# A nanobody on the strands of a bacterial dehydratase

The surface this nanobody covers is a stretch of β-strands bordered by loops, where arginines and lysines lie among small hydrophobic side chains and a few acids. It belongs to the 3-hydroxymyristoyl/3-hydroxydecanoyl-(acyl carrier protein) dehydratase of Erwiniaceae.

Target sequence: MPGLSEELSHFVVSPPQLICHEGEPDNMRCCFIFTADFSGFHGHFPGNPVLPGIVQIMLARYTAAAGKRARLIGVRRCKFLHSIKPGDTVSVDVKPGRHTGEYQAAIACNHIPCTRIVFELEHTGAWQ

Starting nanobody: DVQLVESGGGVVQPGGSLRLSCVASGYDGDFDSMGWYRQAPGKEREKVAHIDWDEGTTYADSAKGRFTISRDESKNTVYLQMNSLRPEDTAAYYCRAILWSIDKSYWGQGTLVTVSS

Predicted complex (target, then binder):
Amino acid sequence: MPGLSEELSHFVVSPPQLICHEGEPDNMRCCFIFTADFSGFHGHFPGNPVLPGIVQIMLARYTAAAGKRARLIGVRRCKFLHSIKPGDTVSVDVKPGRHTGEYQAAIACNHIPCTRIVFELEHTGAWQ
Amino acid sequence: DVQLVESGGGVVQPGGSLRLSCVASGYDGDFDSMGWYRQAPGKEREKVAHIDWDEGTTYADSAKGRFTISRDESKNTVYLQMNSLRPEDTAAYYCRAILWSIDKSYWGQGTLVTVSS
């Protein structure tokens, strides 16, 4: 049965890919562009669509799962810096946190840092 | 636009201490990570310590137990407290600030640390 998680995949413009950084561990990146018809905007807010924080956590989970199944156990810390609107180019980057199952996500919109999340997944393996 | 300025380097005897500071300017937000690298003459640059936006810290094996990284978020300033210094700690120390979600990182000009009798 389709759900919000399946709907997210329709707005992916660059699928999860491993990205290398100088002097840092690799991270997984996924990019999205949401049109105004995305159901994640419904009711949030009339006349001023803004991507809800819970949907942004779903983007982080989607990116960390990298095509596998992963259950969200919890969110340890989250900081929302800038709103995400329909048509924005959304880049989601995820790297392993400090313990097994923990991840850090950074979401940028139009090349501006928008959101940071520390979260935990129940999931069976590393990306490598 | 973004500038990192290190200070606190100098000459110290073995067993001594130094505190390095790095002040970032030209960016209105918090960095994803800030930290210190060092390069001794004739050697490759190596990571020393990093602190993440959520206050998580990482240390190189050579620094663990002797060096402490900390950050003053209100000033975009990161510190490296270096204790029990040894001659092999002699190097230029560089500050780095990272925005990994937009593929940007910034380097300071470096501050020299010399540990000798």

All structures and outcomes here are computed rather than measured, so real binding may differ. Numbering runs sequentially along each chain and follows no antibody scheme. Target residues are always marked as such, and all others are the nanobody's.

At the start, Trp53 of CDR2 lies against target Arg77, Arg116, Ile117 and Val118, while Trp100 of CDR3 covers target Asp93, Lys95, Ala105 and Ala106. Aspartates from all three CDRs pair with the target's positive charges. Each mutant is compared with the current lead, initially this starting design.

## The CDR3 tip and the acids of CDR1 and CDR2

D32L/S101A/I102L is predicted to be harmful and is set aside. Asp32 forms a salt bridge with target Arg116, whereas leucine only rests against that residue and target Ala106. Ala101 loses the serine's contact with target Ala106, and Leu102 keeps target His111 but loses target Pro113. The missing charge pair is a plausible cause, though the three mutations are not separated.

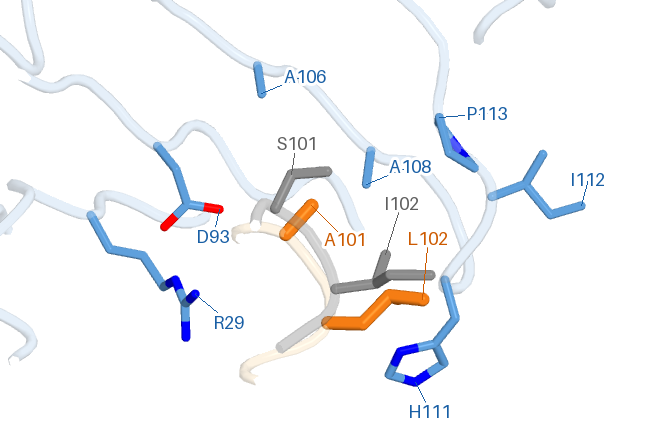
S101A and I102L near target Ala106, His111 and Pro113, with old side chains in gray, new ones in orange and target residues in blue. These views use one predicted model apiece and draw its polar contacts as dashes; only those that persist from model to model count as bonds in the text.

On its own, I102L is predicted to be harmless, with no gain, so Ile102 stays. Both isomers lie against target His111 and Pro113. This suggests that the previous penalty involves the other two mutations.

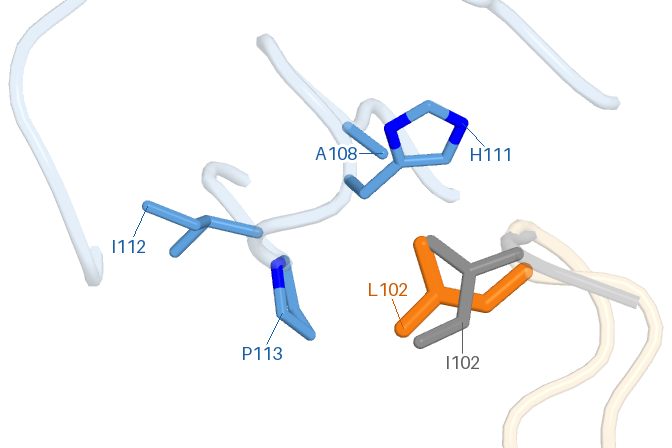
I102L beside target His111, Ile112 and Pro113.

Y27R/D32T/D54E is predicted to be severely damaging and is dropped. In the current lead, Tyr27 grazes target Pro113, while Asp32 and Asp54 pair with target Arg116 and Arg98. The mutant cannot be placed reliably on the target, so its contacts are unknown. Adding an arginine while removing an acid may suit this basic patch poorly.

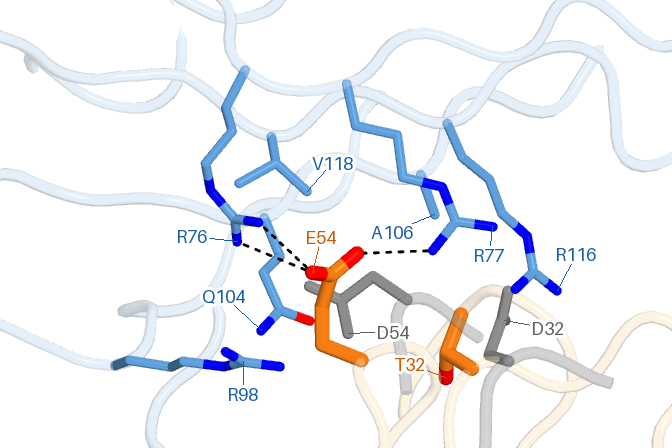
D54E and D32T with target Arg76, Arg98 and Arg116.

I102R is predicted to be tolerated, leaving the current lead unchanged. Arginine gives up the isoleucine's packing and only brushes target His111. Ser101 and Trp100 also lose some packing, but Ser101 gains hydrogen bonds to target His111, and Arg96 pairs with target Glu24. The polar gains may offset the losses.

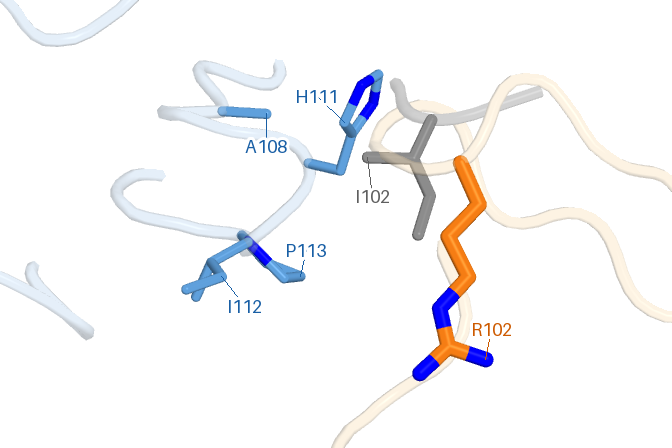
I102R next to target His111 and Pro113.

## CDR2 and the target's loops

G56R is predicted to be helpful, and this mutant becomes the current lead. Gly56 hardly reaches target Arg98, but arginine lies along target Gly97 and Arg98, and framework Tyr37 picks up target Gly23. An arginine beside another may seem surprising, yet its long hydrocarbon stem can pack while its charged tip faces water. That extra reach probably explains the gain.

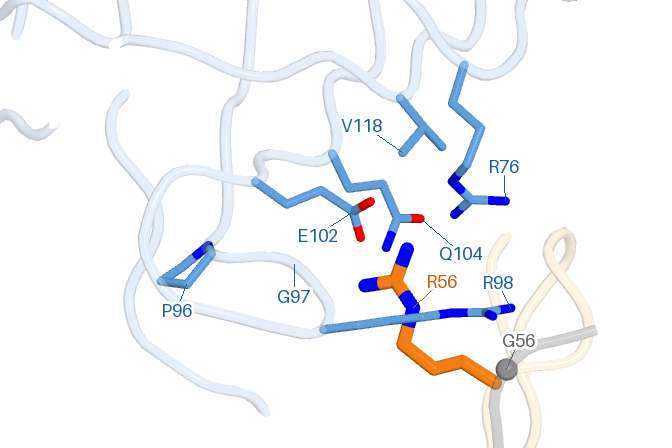
G56R beside target Pro96, Gly97 and Arg98.

The combination S33H/H50R/R96Y is predicted to be very harmful and is discarded. Ser33 and His50 both hydrogen-bond to target Glu24 in the current lead. His33 turns to target Lys95 instead, while Arg50 pairs with target Glu24 but also approaches the positive charge of that lysine. Tyr96 loses the arginine's hydrogen bond to the backbone of target Glu22. Repulsion and the lost bond could both contribute.

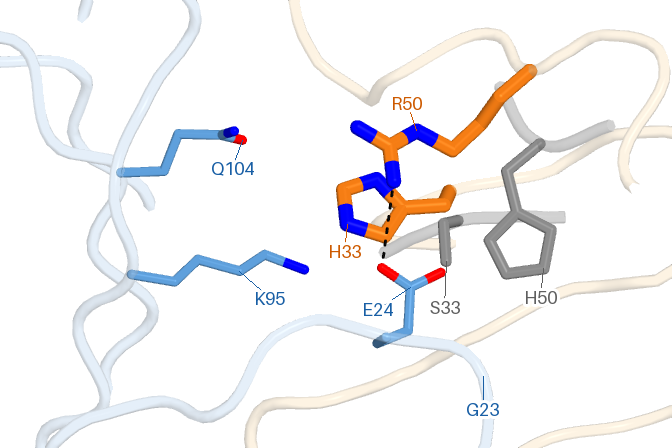
H50R and S33H near target Glu24 and Lys95.

## CDR1 and its charged neighbours

D30S is predicted to be neutral and is not adopted here. Serine gives up the salt bridge to target Lys79, keeps the backbone hydrogen bond to target Arg116 and adds another hydrogen bond to that arginine. This salt bridge appears dispensable.

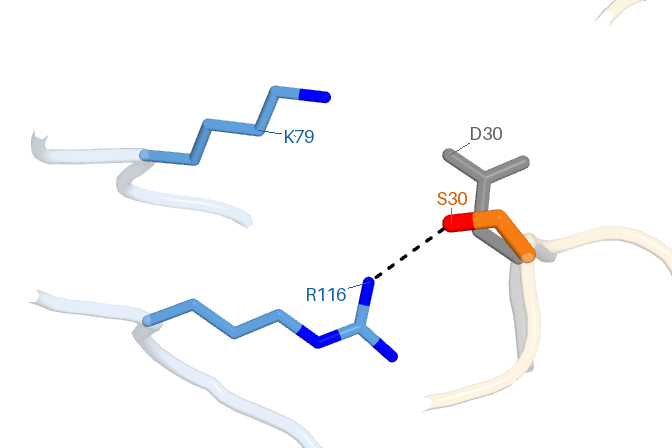
D30S with target Lys79 and Arg116.

S33R is predicted to be damaging, so Ser33 remains. Its hydrogen bond to target Glu24 becomes a salt bridge, which looks attractive in isolation. However, despite some new packing elsewhere, Trp53 loses its hydrogen bond to target Gln104, Asp54 its salt bridge to target Arg76, and Tyr37 its contact with target Gly23. A large side chain here seems to unsettle the surrounding interface.

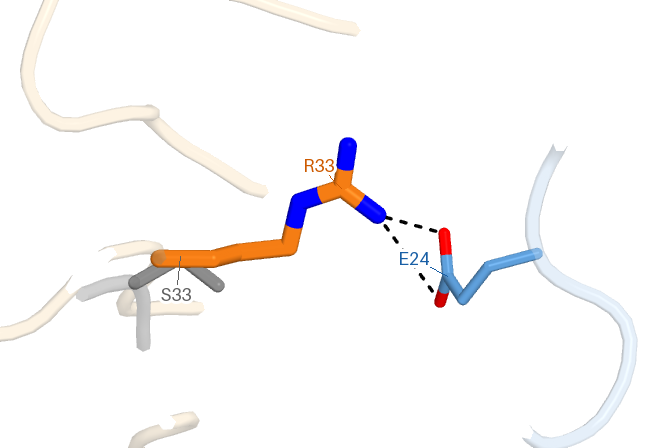
S33R and target Glu24.

D30Y is predicted to be harmful and is not kept. The backbone bond to target Arg116 survives, while the salt bridge to target Lys79 and the Tyr37 contact with target Gly23 disappear. Serine loses the same salt bridge at no cost, so the likelier problem is the ring's bulk or the lack of a compensating hydrogen bond.

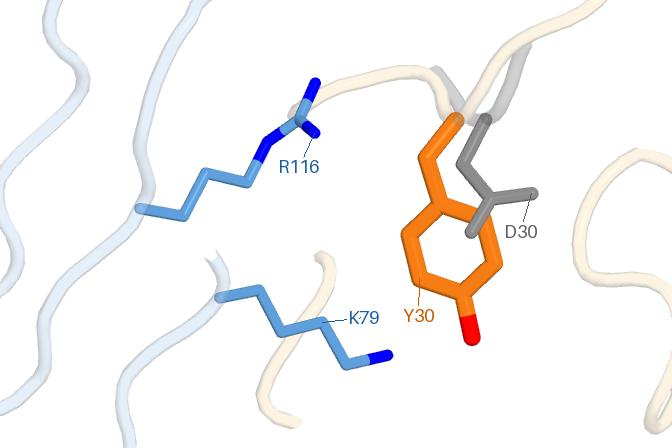
D30Y near target Lys79 and Arg116.

## The strands under CDR2 and the interface rim

D30S/D54S/S101A is predicted to be advantageous, and all three mutations join G56R in the current lead. Asp54 has salt bridges to target Arg76, Arg77 and Arg98. Serine trades them for backbone hydrogen bonds to target Arg76 and Gln104, plus a side-chain bond to that glutamine. Nearby, Asp52 settles against target Gln104, Trp53 reaches target Cys78, and framework Glu73 pairs with target Arg77.

Ser30 keeps only the backbone bond to target Arg116, and Ala101 touches target Ala108 as well as Ala106. A few contacts lapse, including that of Ile98 with target Glu24. One reading is that a closer fit of CDR2 outweighs the lost charge pairs, but no single mutation can take the credit.

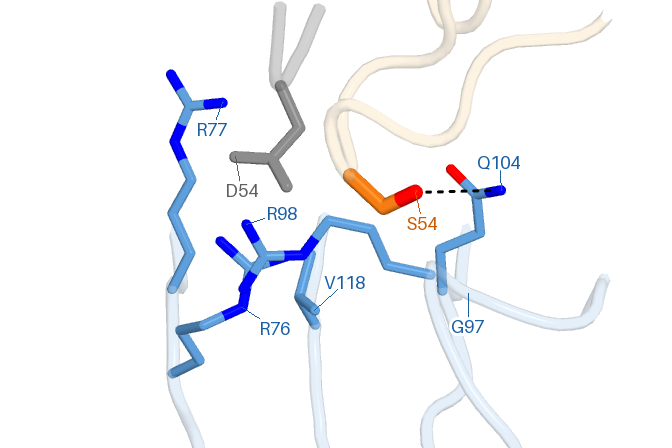
D54S among target Arg76, Arg98, Gln104 and Val118.

D28T is predicted to be harmless but brings no advantage, so Asp28 stays. Neither side chain makes a lasting contact with the target, which fits the lack of change.

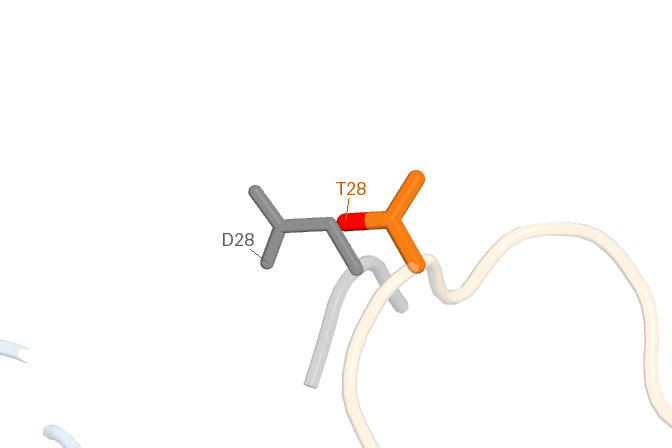
D28T, with no target residue near enough to be drawn.

Together, D28T/I98G/I102L are predicted to be damaging, and the current lead stands. Positions 28 and 98 have no stable target contact before or after, and Leu102 still meets target His111 and Pro113. Ala101 loses target Ala108, but other contacts appear, so the interface offers no clear explanation. Because D28T and I102L are each tolerated alone, suspicion falls on Gly98, which may loosen CDR3.

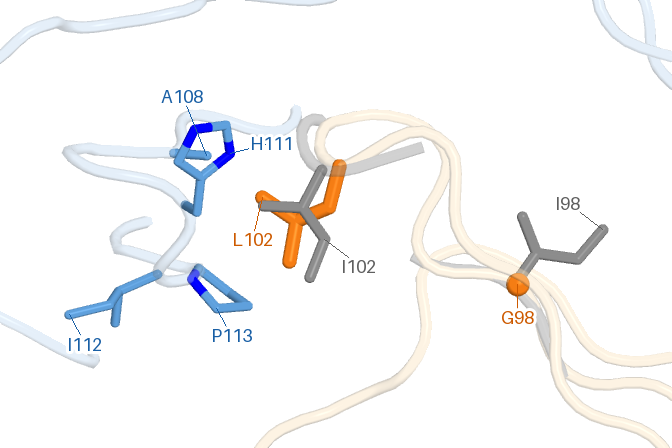
I102L and I98G with target Ala108, His111 and Pro113.

D52N/S54N/R56S is predicted to be strongly harmful and is rejected. In the current lead, Asp52 and Ser54 hydrogen-bond to target Gln104, and Arg56 rests on target Pro25, Gly97 and Arg98. No dependable bound arrangement emerges for the mutant. Disturbing these neighbouring supports at once may unseat CDR2, but there are no new contacts to confirm it.

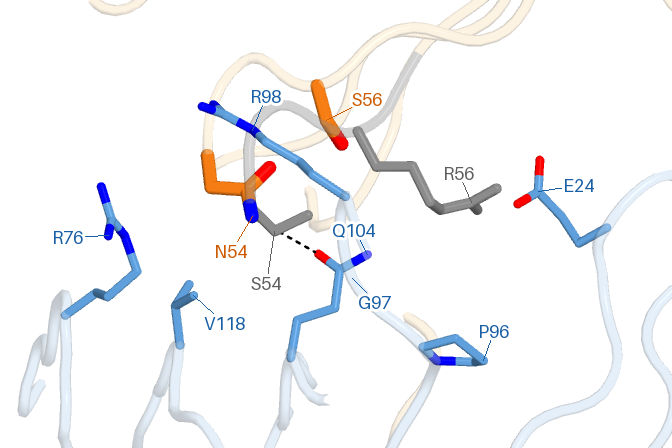
S54N and R56S with target Gly97, Arg98 and Gln104.

G29Y/D32E/S54G is predicted to be helpful, and the current lead takes on all three. Tyr29 reaches target Leu81, where glycine has no steady contact. Glu32 keeps the salt bridge to target Arg116 and, being a methylene longer, also packs against that residue and target Ala106. Gly54 sheds the serine's side-chain contacts but retains the backbone bonds to target Arg76 and Gln104. Trp100 shifts from target Gln104 to target Ala105 and Ala106. Added CDR1 packing may drive the gain, though the mutations are not tested apart.

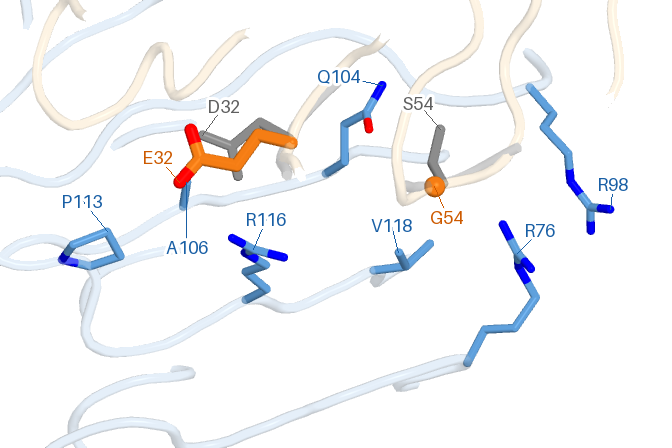
S54G and D32E near target Arg76, Gln104, Ala106 and Arg116.

## Charge pairs around the tryptophans

D52A/R56P/D103N is predicted to be highly damaging and is left behind. Ala52 cannot make the aspartate's hydrogen bond to target Gln104, and Asn103 loses the salt bridge to target Arg29. Pro56 still meets the loop, at target Gly97 and Arg98 instead of target Pro96 and Gly97. Glu32 and Glu55 also lose their salt bridges to target Arg116 and Arg98, so a widespread loss of polar contacts is the likely cause.

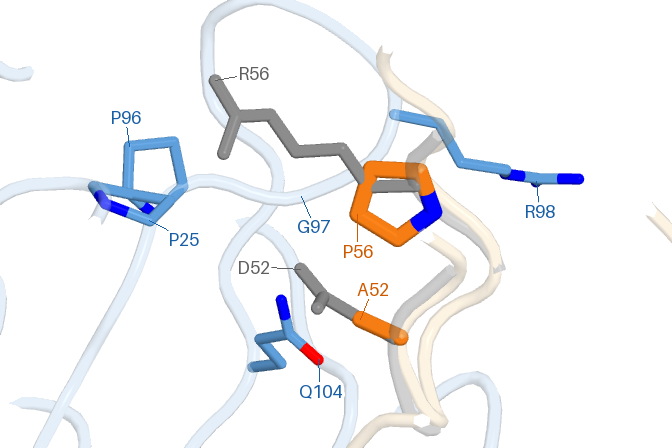
R56P and D52A beside target Gly97, Arg98 and Gln104.

W53Y/E55Q/R56E is predicted to be very harmful, and the current lead is retained. Tyr53 keeps the backbone bond to target Arg77, but its smaller ring no longer covers target Cys78, Lys79 or Ile117. Gln55 forfeits the salt bridges to target Arg76 and Arg98. Glu56 touches target Arg98 in place of target Pro96 and Gly97. Reduced packing and lost charge pairing probably both matter.

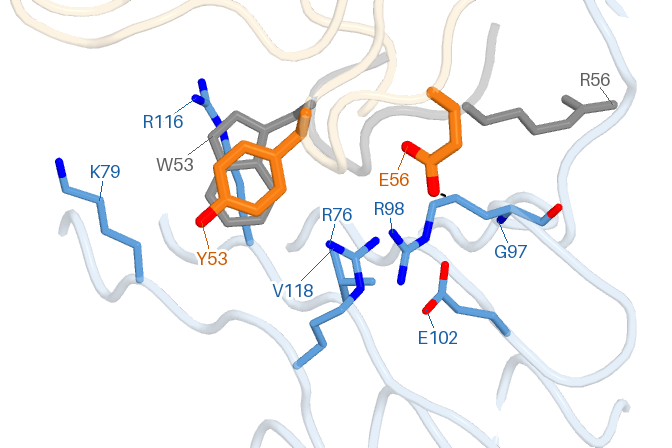
W53Y and R56E with target Lys79, Arg98, Arg116 and Val118.

Y27F/S30K/L99K is predicted to be severely damaging and is not carried forward. Phe27 lacks the hydroxyl for Tyr27's hydrogen bond to target Arg116. Lys30 loses the backbone bond to the same arginine and puts a positive charge near target Lys79. Lys99 gives up the leucine's faint contact with target Pro113 and Arg116. Two added lysines near this basic patch plausibly create repulsion.

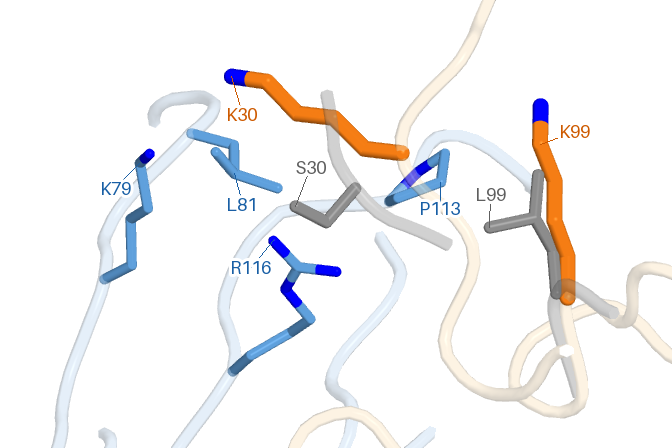
S30K and L99K near target Lys79, Pro113 and Arg116.

## The whole interface

The best design overall carries G29Y/D30S/D32E/D54G/G56R/S101A. Together these mutations are predicted to be highly advantageous relative to the start, and the interface is modelled with confidence.

Final nanobody: DVQLVESGGGVVQPGGSLRLSCVASGYDYSFESMGWYRQAPGKEREKVAHIDWGERTTYADSAKGRFTISRDESKNTVYLQMNSLRPEDTAAYYCRAILWAIDKSYWGQGTLVTVSS

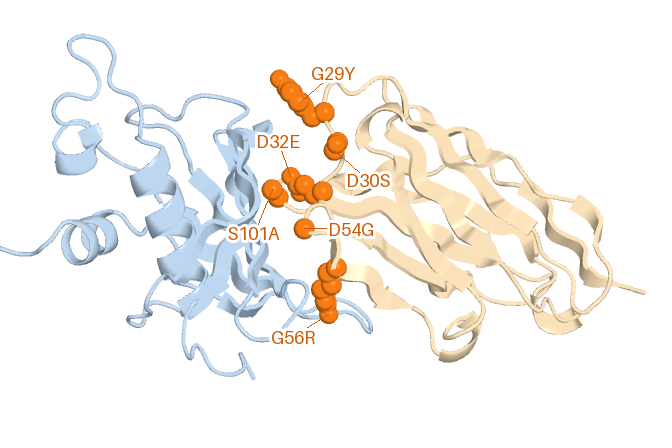
The final complex, with the target in pale blue, the nanobody in pale orange and side chains that differ from the start as orange spheres.

The predictions favor two large aromatic side chains on the strands: Trp53 over target Arg77 to Lys79 and Arg116 to Val118, and Trp100, which no mutant tests, over target Ala105 and Ala106. Around them, acids at positions 32, 55, 73 and 103 meet target arginines, and Asp52 hydrogen-bonds to target Gln104. Arg56, lying along the target loop at Gly97, is the only gain shown by a single mutation.

Small residues suit positions 30 and 54, where the backbone makes the hydrogen bonds, and serine fares better than the larger residues tried at 33. Tyr29 and Ala101 offer hydrophobic contact, though their support comes only from combined mutations. Positions 28 and 102 accept the replacements tried.

The predictions argue against bulk at 30 or 33 and, less directly, against positive charge beside target Lys79 or Lys95, a smaller ring at 53, glycine at 98, and removal of the acids at 32, 52, 55 or 103.